# Mutating an antibody Fv against a Roadblock/LAMTOR2 domain-containing protein

Target sequence: MAKIDDVMQEFLNNVDEVLMSMIVNLDDAIPITGHTTDESIDVTVPLAFLTEVARKAMSATENAGLGACEDVLLTTSDHFIIIRIIPNSNYVHIVVLTRKGNWGVTKILMGKFAPKFREALP

Starting Fv, numbered sequentially along each chain: VH: EVHLVESGGGLVQPGRSLRLSCAASGFSFSNYRMHWVRQAPGKGLEWVSDISVDGSKTGYADSVKGRFTVSRDNAKNSLYLQMNSLRGEDTAIYYCAKLVIFIGDGRYEYMDVWGQGTTVTVSS VL: DIQMTQSPILLSASVGDRVTITCRASQSISTKLNWYQQRTNGSPRLLIYAASNLQSGVPSRFSGSGSGTDFTLTINSLQPDDEADYYCQQSYRSSPRTFGAGTRLEIK

Here is the predicted structure of the unmutated complex.
Amino acid sequence: MAKIDDVMQEFLNNVDEVLMSMIVNLDDAIPITGHTTDESIDVTVPLAFLTEVARKAMSATENAGLGACEDVLLTTSDHFIIIRIIPNSNYVHIVVLTRKGNWGVTKILMGKFAPKFREALP
Amino acid sequence: EVHLVESGGGLVQPGRSLRLSCAASGFSFSNYRMHWVRQAPGKGLEWVSDISVDGSKTGYADSVKGRFTVSRDNAKNSLYLQMNSLRGEDTAIYYCAKLVIFIGDGRYEYMDVWGQGTTVTVSS
Amino acid sequence: DIQMTQSPILLSASVGDRVTITCRASQSISTKLNWYQQRTNGSPRLLIYAASNLQSGVPSRFSGSGSGTDFTLTINSLQPDDEADYYCQQSYRSSPRTFGAGTRLEIK
Repeated sequence: MAKIDDVMQEFLNNVDEVLMSMIVNLDDAIPITGHTTDESIDVTVPLAFLTEVARKAMSATENAGLGACEDVLLTTSDHFIIIRIIPNSNYVHIVVLTRKGNWGVTKILMGKFAPKFREALP
Repeated sequence: EVHLVESGGGLVQPGRSLRLSCAASGFSFSNYRMHWVRQAPGKGLEWVSDISVDGSKTGYADSVKGRFTVSRDNAKNSLYLQMNSLRGEDTAIYYCAKLVIFIGDGRYEYMDVWGQGTTVTVSS
Repeated sequence: DIQMTQSPILLSASVGDRVTITCRASQSISTKLNWYQQRTNGSPRLLIYAASNLQSGVPSRFSGSGSGTDFTLTINSLQPDDEADYYCQQSYRSSPRTFGAGTRLEIK
């Protein structure tokens, strides 16, 4: 049985320019596993906002009859932010990249890893 | 697989300089802070230096501050330690180590991968 | 600086024994405590992170416990390959990161 921390490290071995990668509970924005590159950053505030974005995206696509939201990409002046909804769970995978990062490749890899994360969830 | 390989150690006289290298393979080097840790003969582990993922922030133990400079080249998957004004007490095996910052119910940090080490002997 | 005190300094035990190594921090460090193994002529190897989490690839006979100031590493059913030096390391403060002085485990 692979621990969720091991799945996270495997994911990180395949993606460059990652500032943050977290598996987060949608209800309380508390990560159950994660990685960051900055020892001083308090991740609590960003995760609270990003999980709210995920919830709103899920609600919007459902209410519009567009099917289930799979992911969200936020492109900011300094970063790419990708939120992957992990199917059949109450969790999301949130990745923040520098602008040097490849968000397209990262999004694909987040999709490939979602079943592994799902299997490792409690 | 994941490897860190140190090189550049040797025998040098006090007051001289030496540059250590650490070559990384099998993981995305640019995602991780890196550390130097040393071990004097017959002694325990002593943290020496660390460096942020982009190289912009560095830390040093008081015993080496002002004499040692850590740097990295992410394009070459390499970590470096420039050691100037070497002293006898710098004699040690020098290890590079990969730091993981784990976020769960709190913030946890640990060195999950270490190199084989390179030996520096400072002797007159 | 946070001082880490390990005991015993030297431990001798037989294959199959259960042994316990302790580590005490000079102040509370929550569960921010790691354990490393270093075999003779080898480099350090992570065993336990965050007081009780077993690193991947480490045999299940190793376990860690504790919080606050007092921590233990337990090895059940000692094997010959467990002969090594063991170090605890606090991760509560990064400057400096501090290690215990080590425990030498000898198997006879």

Every structure and binding outcome here is a computational prediction, not a measurement.

## VH F27->Q and R107->F

How does this pair rate for binding? Beneficial, most likely, and it becomes the baseline. In CDR-H3, VH R107 packs against target E39, whereas phenylalanine also covers T36, plausibly adding nonpolar burial. In CDR-H1, VH Q27 only skims target N13 through D16, where F27 grazes just N13.

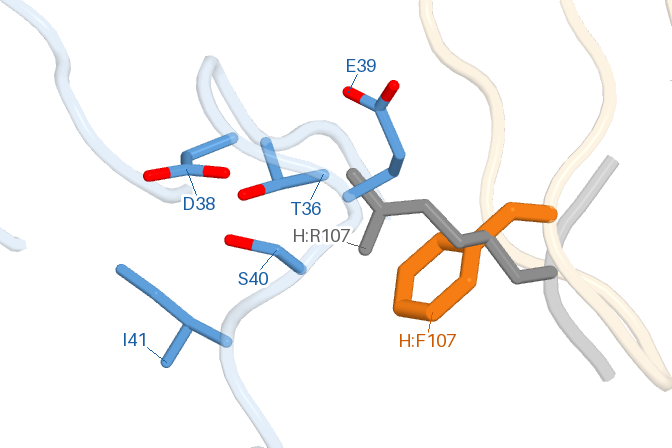
VH R107->F near target T36 and E39, with the old side chain gray, the new one orange and target residues blue. These views use one predicted model apiece and draw its polar contacts as dashes; the text counts only contacts that most of the models share.

## VH R33->K and I101->P

Should we expect this candidate to bind better or worse than the baseline? Much worse, with no reliable pose. In the baseline, VH R33 forms a salt bridge with target E39, and VH I101 makes a backbone hydrogen bond with target T36. Lysine has less reach and proline lacks a backbone NH, so either could be responsible.

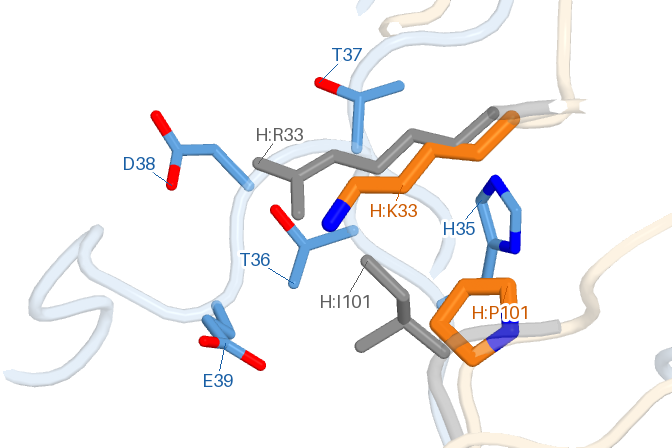
VH I101->P and R33->K beside target H35 through E39.

## VH K57->R, VH I103->E and VL S94->D

If we make these mutations, do we lose affinity? Yes, predicted affinity falls sharply and the pose becomes uncertain. VH K57 and VL S94 only brush target D38 and E39, respectively, but VH I103 nestles against target M22, P31 and G34 through T36. Burying a charge on that largely nonpolar patch is the likeliest problem.

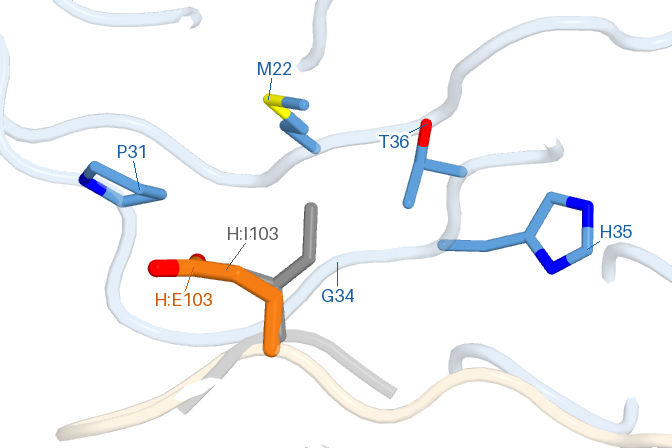
VH I103->E laid onto the earlier pose, near target M22, P31 and G34.

## VH S28->A, S30->G and F102->Y

Does this trio leave binding better or worse? Far worse in the prediction, which settles on no dependable pose. Both CDR-H1 hydroxyls disappear, including the one on VH S30 that bonds to target E17's backbone. Tyrosine adds a hydroxyl where VH F102 meets target D5 and T33. The effects cannot be separated here.

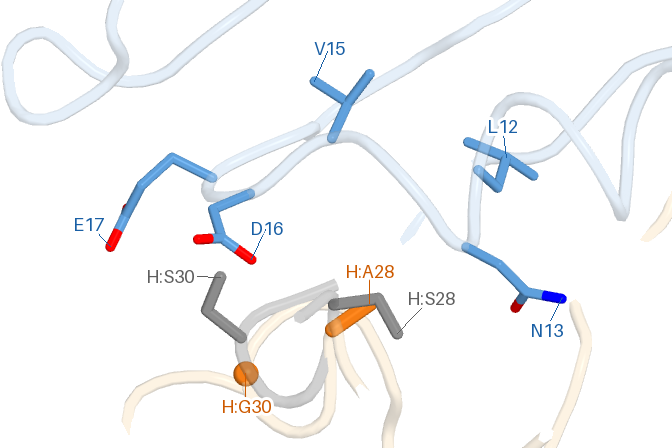
VH S28->A and S30->G near target N13, D16 and E17.

## VH S30->A

If we swap in S30->A alone, does the binder hold on differently? Yes, its modelled hold weakens drastically, leaving no trustworthy pose. Alanine removes only the hydroxyl, suggesting that the hydrogen bond to target E17's backbone anchors CDR-H1.

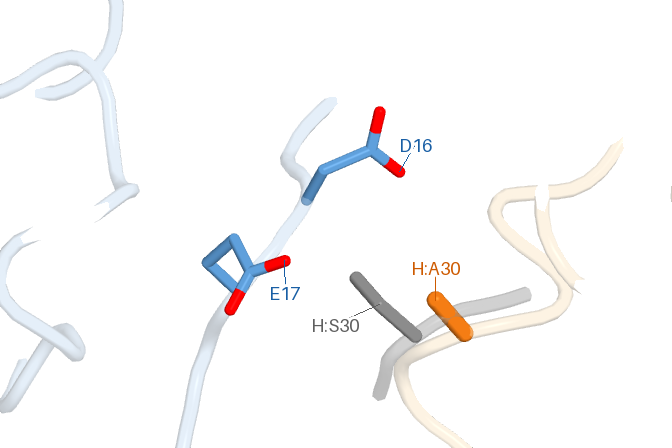
VH S30->A beside target D16 and E17.

## VH F102->L

How does F102->L rate for binding? Probably beneficial, and it joins the baseline. Leucine keeps the ring's packing on target D5 but gives up T33. Nearby, VH S30 gains a hydrogen bond to target D16 as VH S28 loses one. A smaller side chain may fit more easily, though the contacts do not clearly explain the gain.

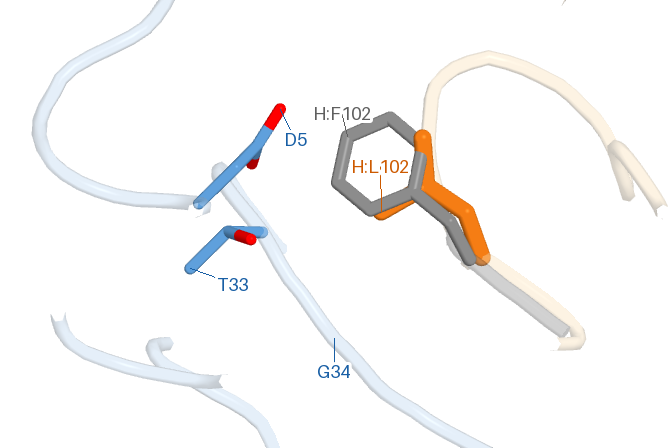
VH F102->L near target D5, T33 and G34.

## VH I101->S

Is I101->S expected to beat the baseline? No, it does much worse and cannot be placed confidently. Isoleucine packs against target T36 and T37. Serine could still make the backbone bond to target T36, so the missing hydrophobic bulk probably matters.

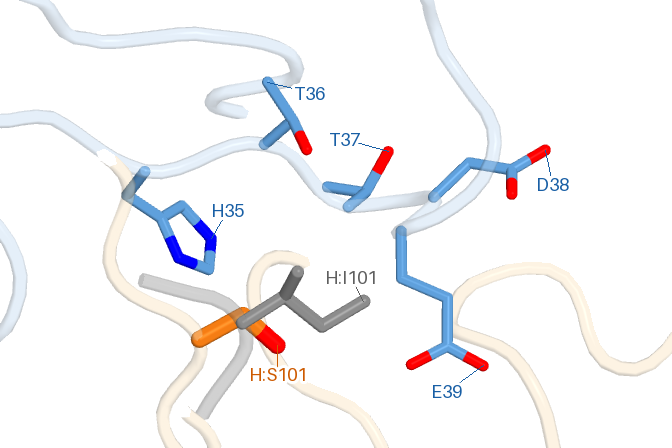
VH I101->S beside target T36 and T37.

## VH F107->R

If we restore the arginine, do we lose affinity? Yes, computed affinity falls. Arginine keeps contact with target E39 and bonds to D38's backbone, but loses the ring's packing on T36. Despite the acidic neighbors, nonpolar coverage appears more useful here than positive charge.

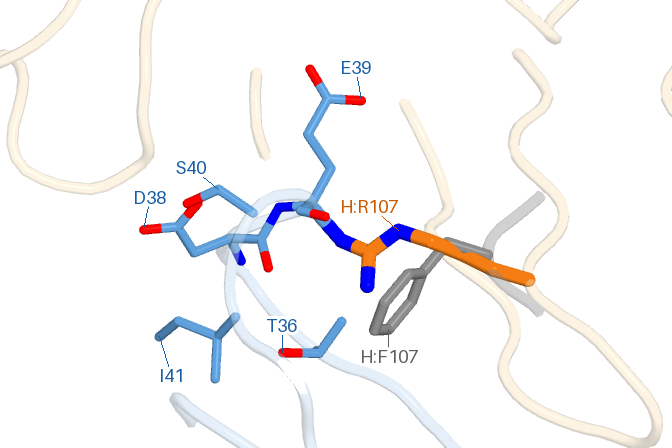
VH F107->R near target T36, D38 and E39.

## VH N31->I

Does N31->I leave binding better or worse? Far worse, by prediction, with no credible pose. This CDR-H1 asparagine hydrogen-bonds to the backbone of target L12, V15, E17 and V18. Isoleucine's side chain cannot, and likely leaves those polar groups unsatisfied.

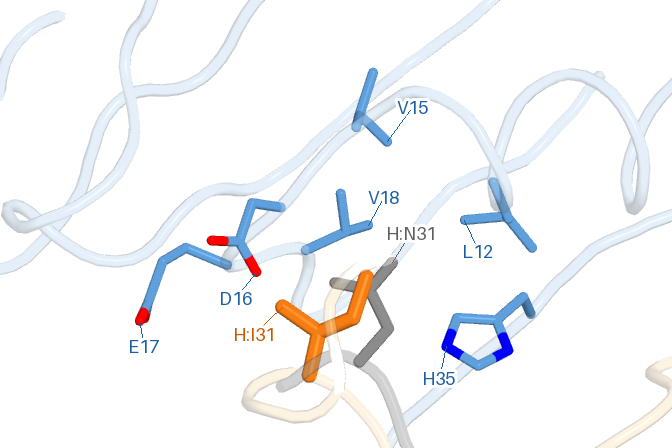
VH N31->I laid onto the earlier pose, among target L12, V15, E17 and V18.

## VH I103->V, VH E109->S and VL S95->T

With these swapped in, does the hold change? Yes, it is predicted to improve, and all three enter the baseline. VH S109 hydrogen-bonds to target E39, replacing a glutamate that probably repels it. Valine keeps most of VH I103's contacts, losing target P31, while neither residue at VL 95 makes lasting contact. Charge relief is a plausible but unisolated cause, and the gain comes despite VH R33 losing its salt bridge.

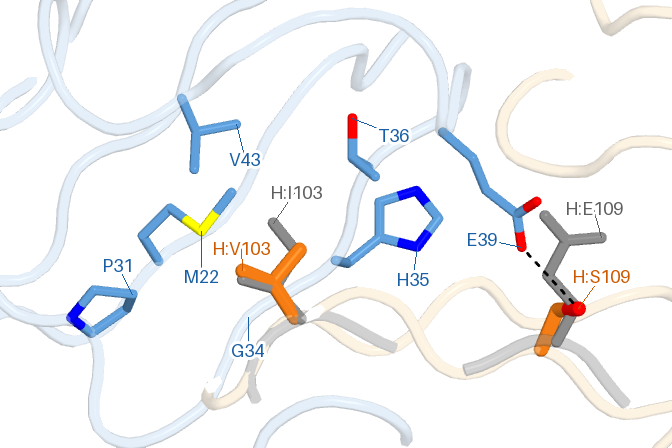
VH I103->V and E109->S near target M22, G34 and E39.

## VH S30->G, VH I101->T and VL L54->M

How does this combination rate for binding? Very harmful, most likely. Glycine loses VH S30's contact with target E17, and VH T101 keeps the backbone bond to target T36 but stops packing on T37. Both losses echo earlier candidates. VL M54 preserves leucine's backbone bond to target K3.

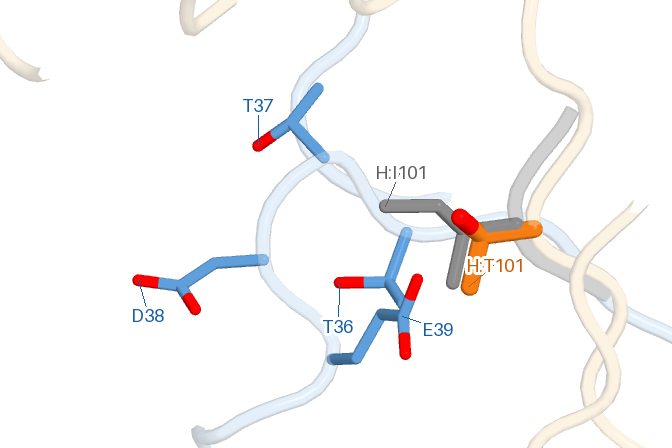
VH I101->T beside target T36 through E39.

## VH S30->T and F107->I

Should we expect this candidate to bind better or worse? Better, and it becomes the baseline. Threonine retains the hydroxyl bond to target E17's backbone. VH I107 packs only on target E39, giving up the ring's T36 and V43 contacts. However, VH Q27, I101 and V103 gain packing on target N13, D38 and P31, respectively, so the loops may seat better overall.

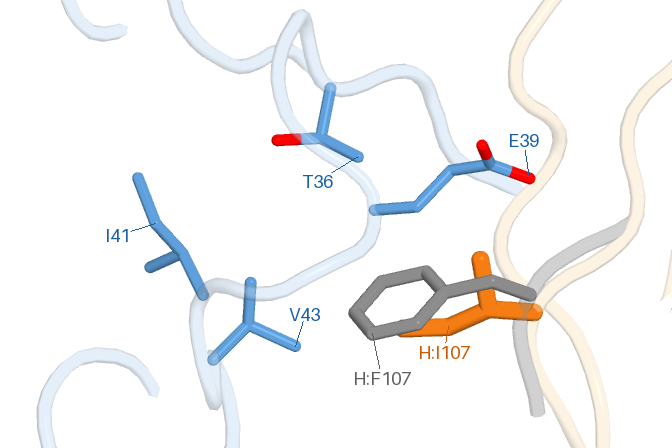
VH F107->I near target T36, E39 and V43.

## VH T30->K, V103->N and D112->E

Do these mutations cost affinity? Yes, predicted affinity drops steeply. VH K30 loses the bond to target E17. VH N103 trades packing on target P31 and T36 for a hydrogen bond to T36, while VH I101 loses its backbone bond there. VH 112 only grazes target Q9 either way, making the first two mutations the likelier causes.

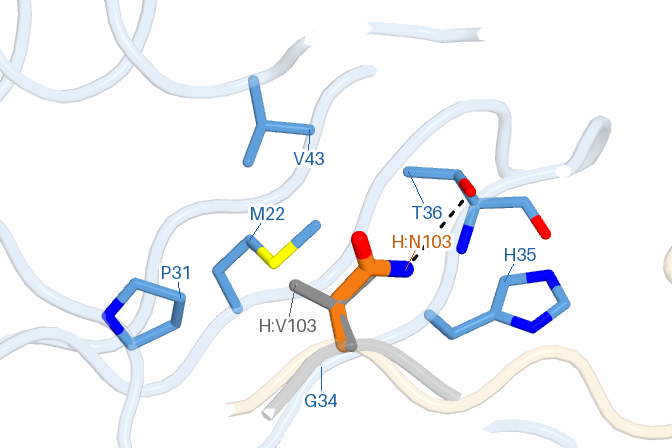
VH V103->N near target M22, P31 and T36.

## VH Q27->T and K57->Y

Does this pair leave binding better or worse? Much worse in the model. VH Q27's packing on target N13 disappears, as does the salt bridge that CDR-H2's K57 now makes with target D38. The pose shifts and VH T30 leaves target E17, suggesting that one or both contacts help position the Fv.

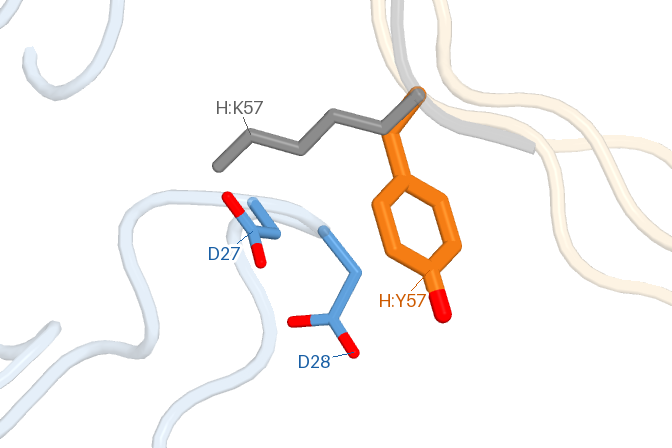
VH K57->Y with the old binder laid onto the new pose, near target D27 and D28.

## VL T31->N and Q55->Y

With this pair swapped in, does the hold change? Not really; predicted binding is about equal, and the baseline stays. Neither position contacts the target consistently before or after, which probably explains the tolerance.

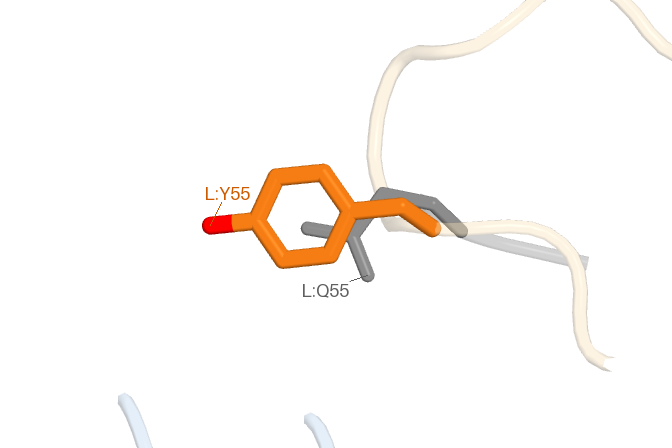
VL Q55->Y, with no target residue close enough to draw.

## What the target wants

The best design carries VH F27->Q, S30->T, F102->L, I103->V, R107->I and E109->S, plus VL S95->T. It has a confidently modelled interface and is predicted to bind far better than the starting Fv.

Final sequence: VH: EVHLVESGGGLVQPGRSLRLSCAASGQSFTNYRMHWVRQAPGKGLEWVSDISVDGSKTGYADSVKGRFTVSRDNAKNSLYLQMNSLRGEDTAIYYCAKLVILVGDGIYSYMDVWGQGTTVTVSS VL: DIQMTQSPILLSASVGDRVTITCRASQSISTKLNWYQQRTNGSPRLLIYAASNLQSGVPSRFSGSGSGTDFTLTINSLQPDDEADYYCQQSYRSTPRTFGAGTRLEIK

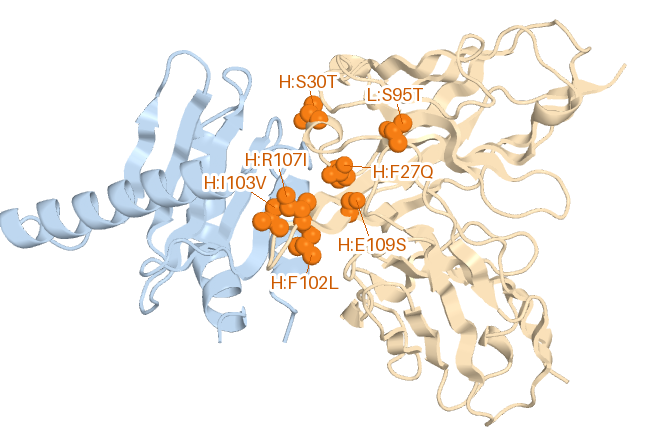
The final complex, with the target pale blue, the binder pale orange and changed side chains as orange spheres.

In CDR-H1, the predictions favor small polar groups that bond to the target's backbone between L12 and V18: serine or threonine at VH 30 and asparagine at VH 31. In CDR-H3, they favor nonpolar side chains along the target's strand around G34 and T36: isoleucine at VH 101, leucine at 102, valine or isoleucine at 103, and isoleucine or phenylalanine at 107. Combined mutations also point, less firmly, to keeping VH Q27, VH K57 opposite target D38, and a neutral VH S109 beside target E39.

The predictions argue against removing the CDR-H1 hydrogen bonds, putting polar side chains at VH 101 or 103, or adding arginine at VH 107 simply because the target is acidic there.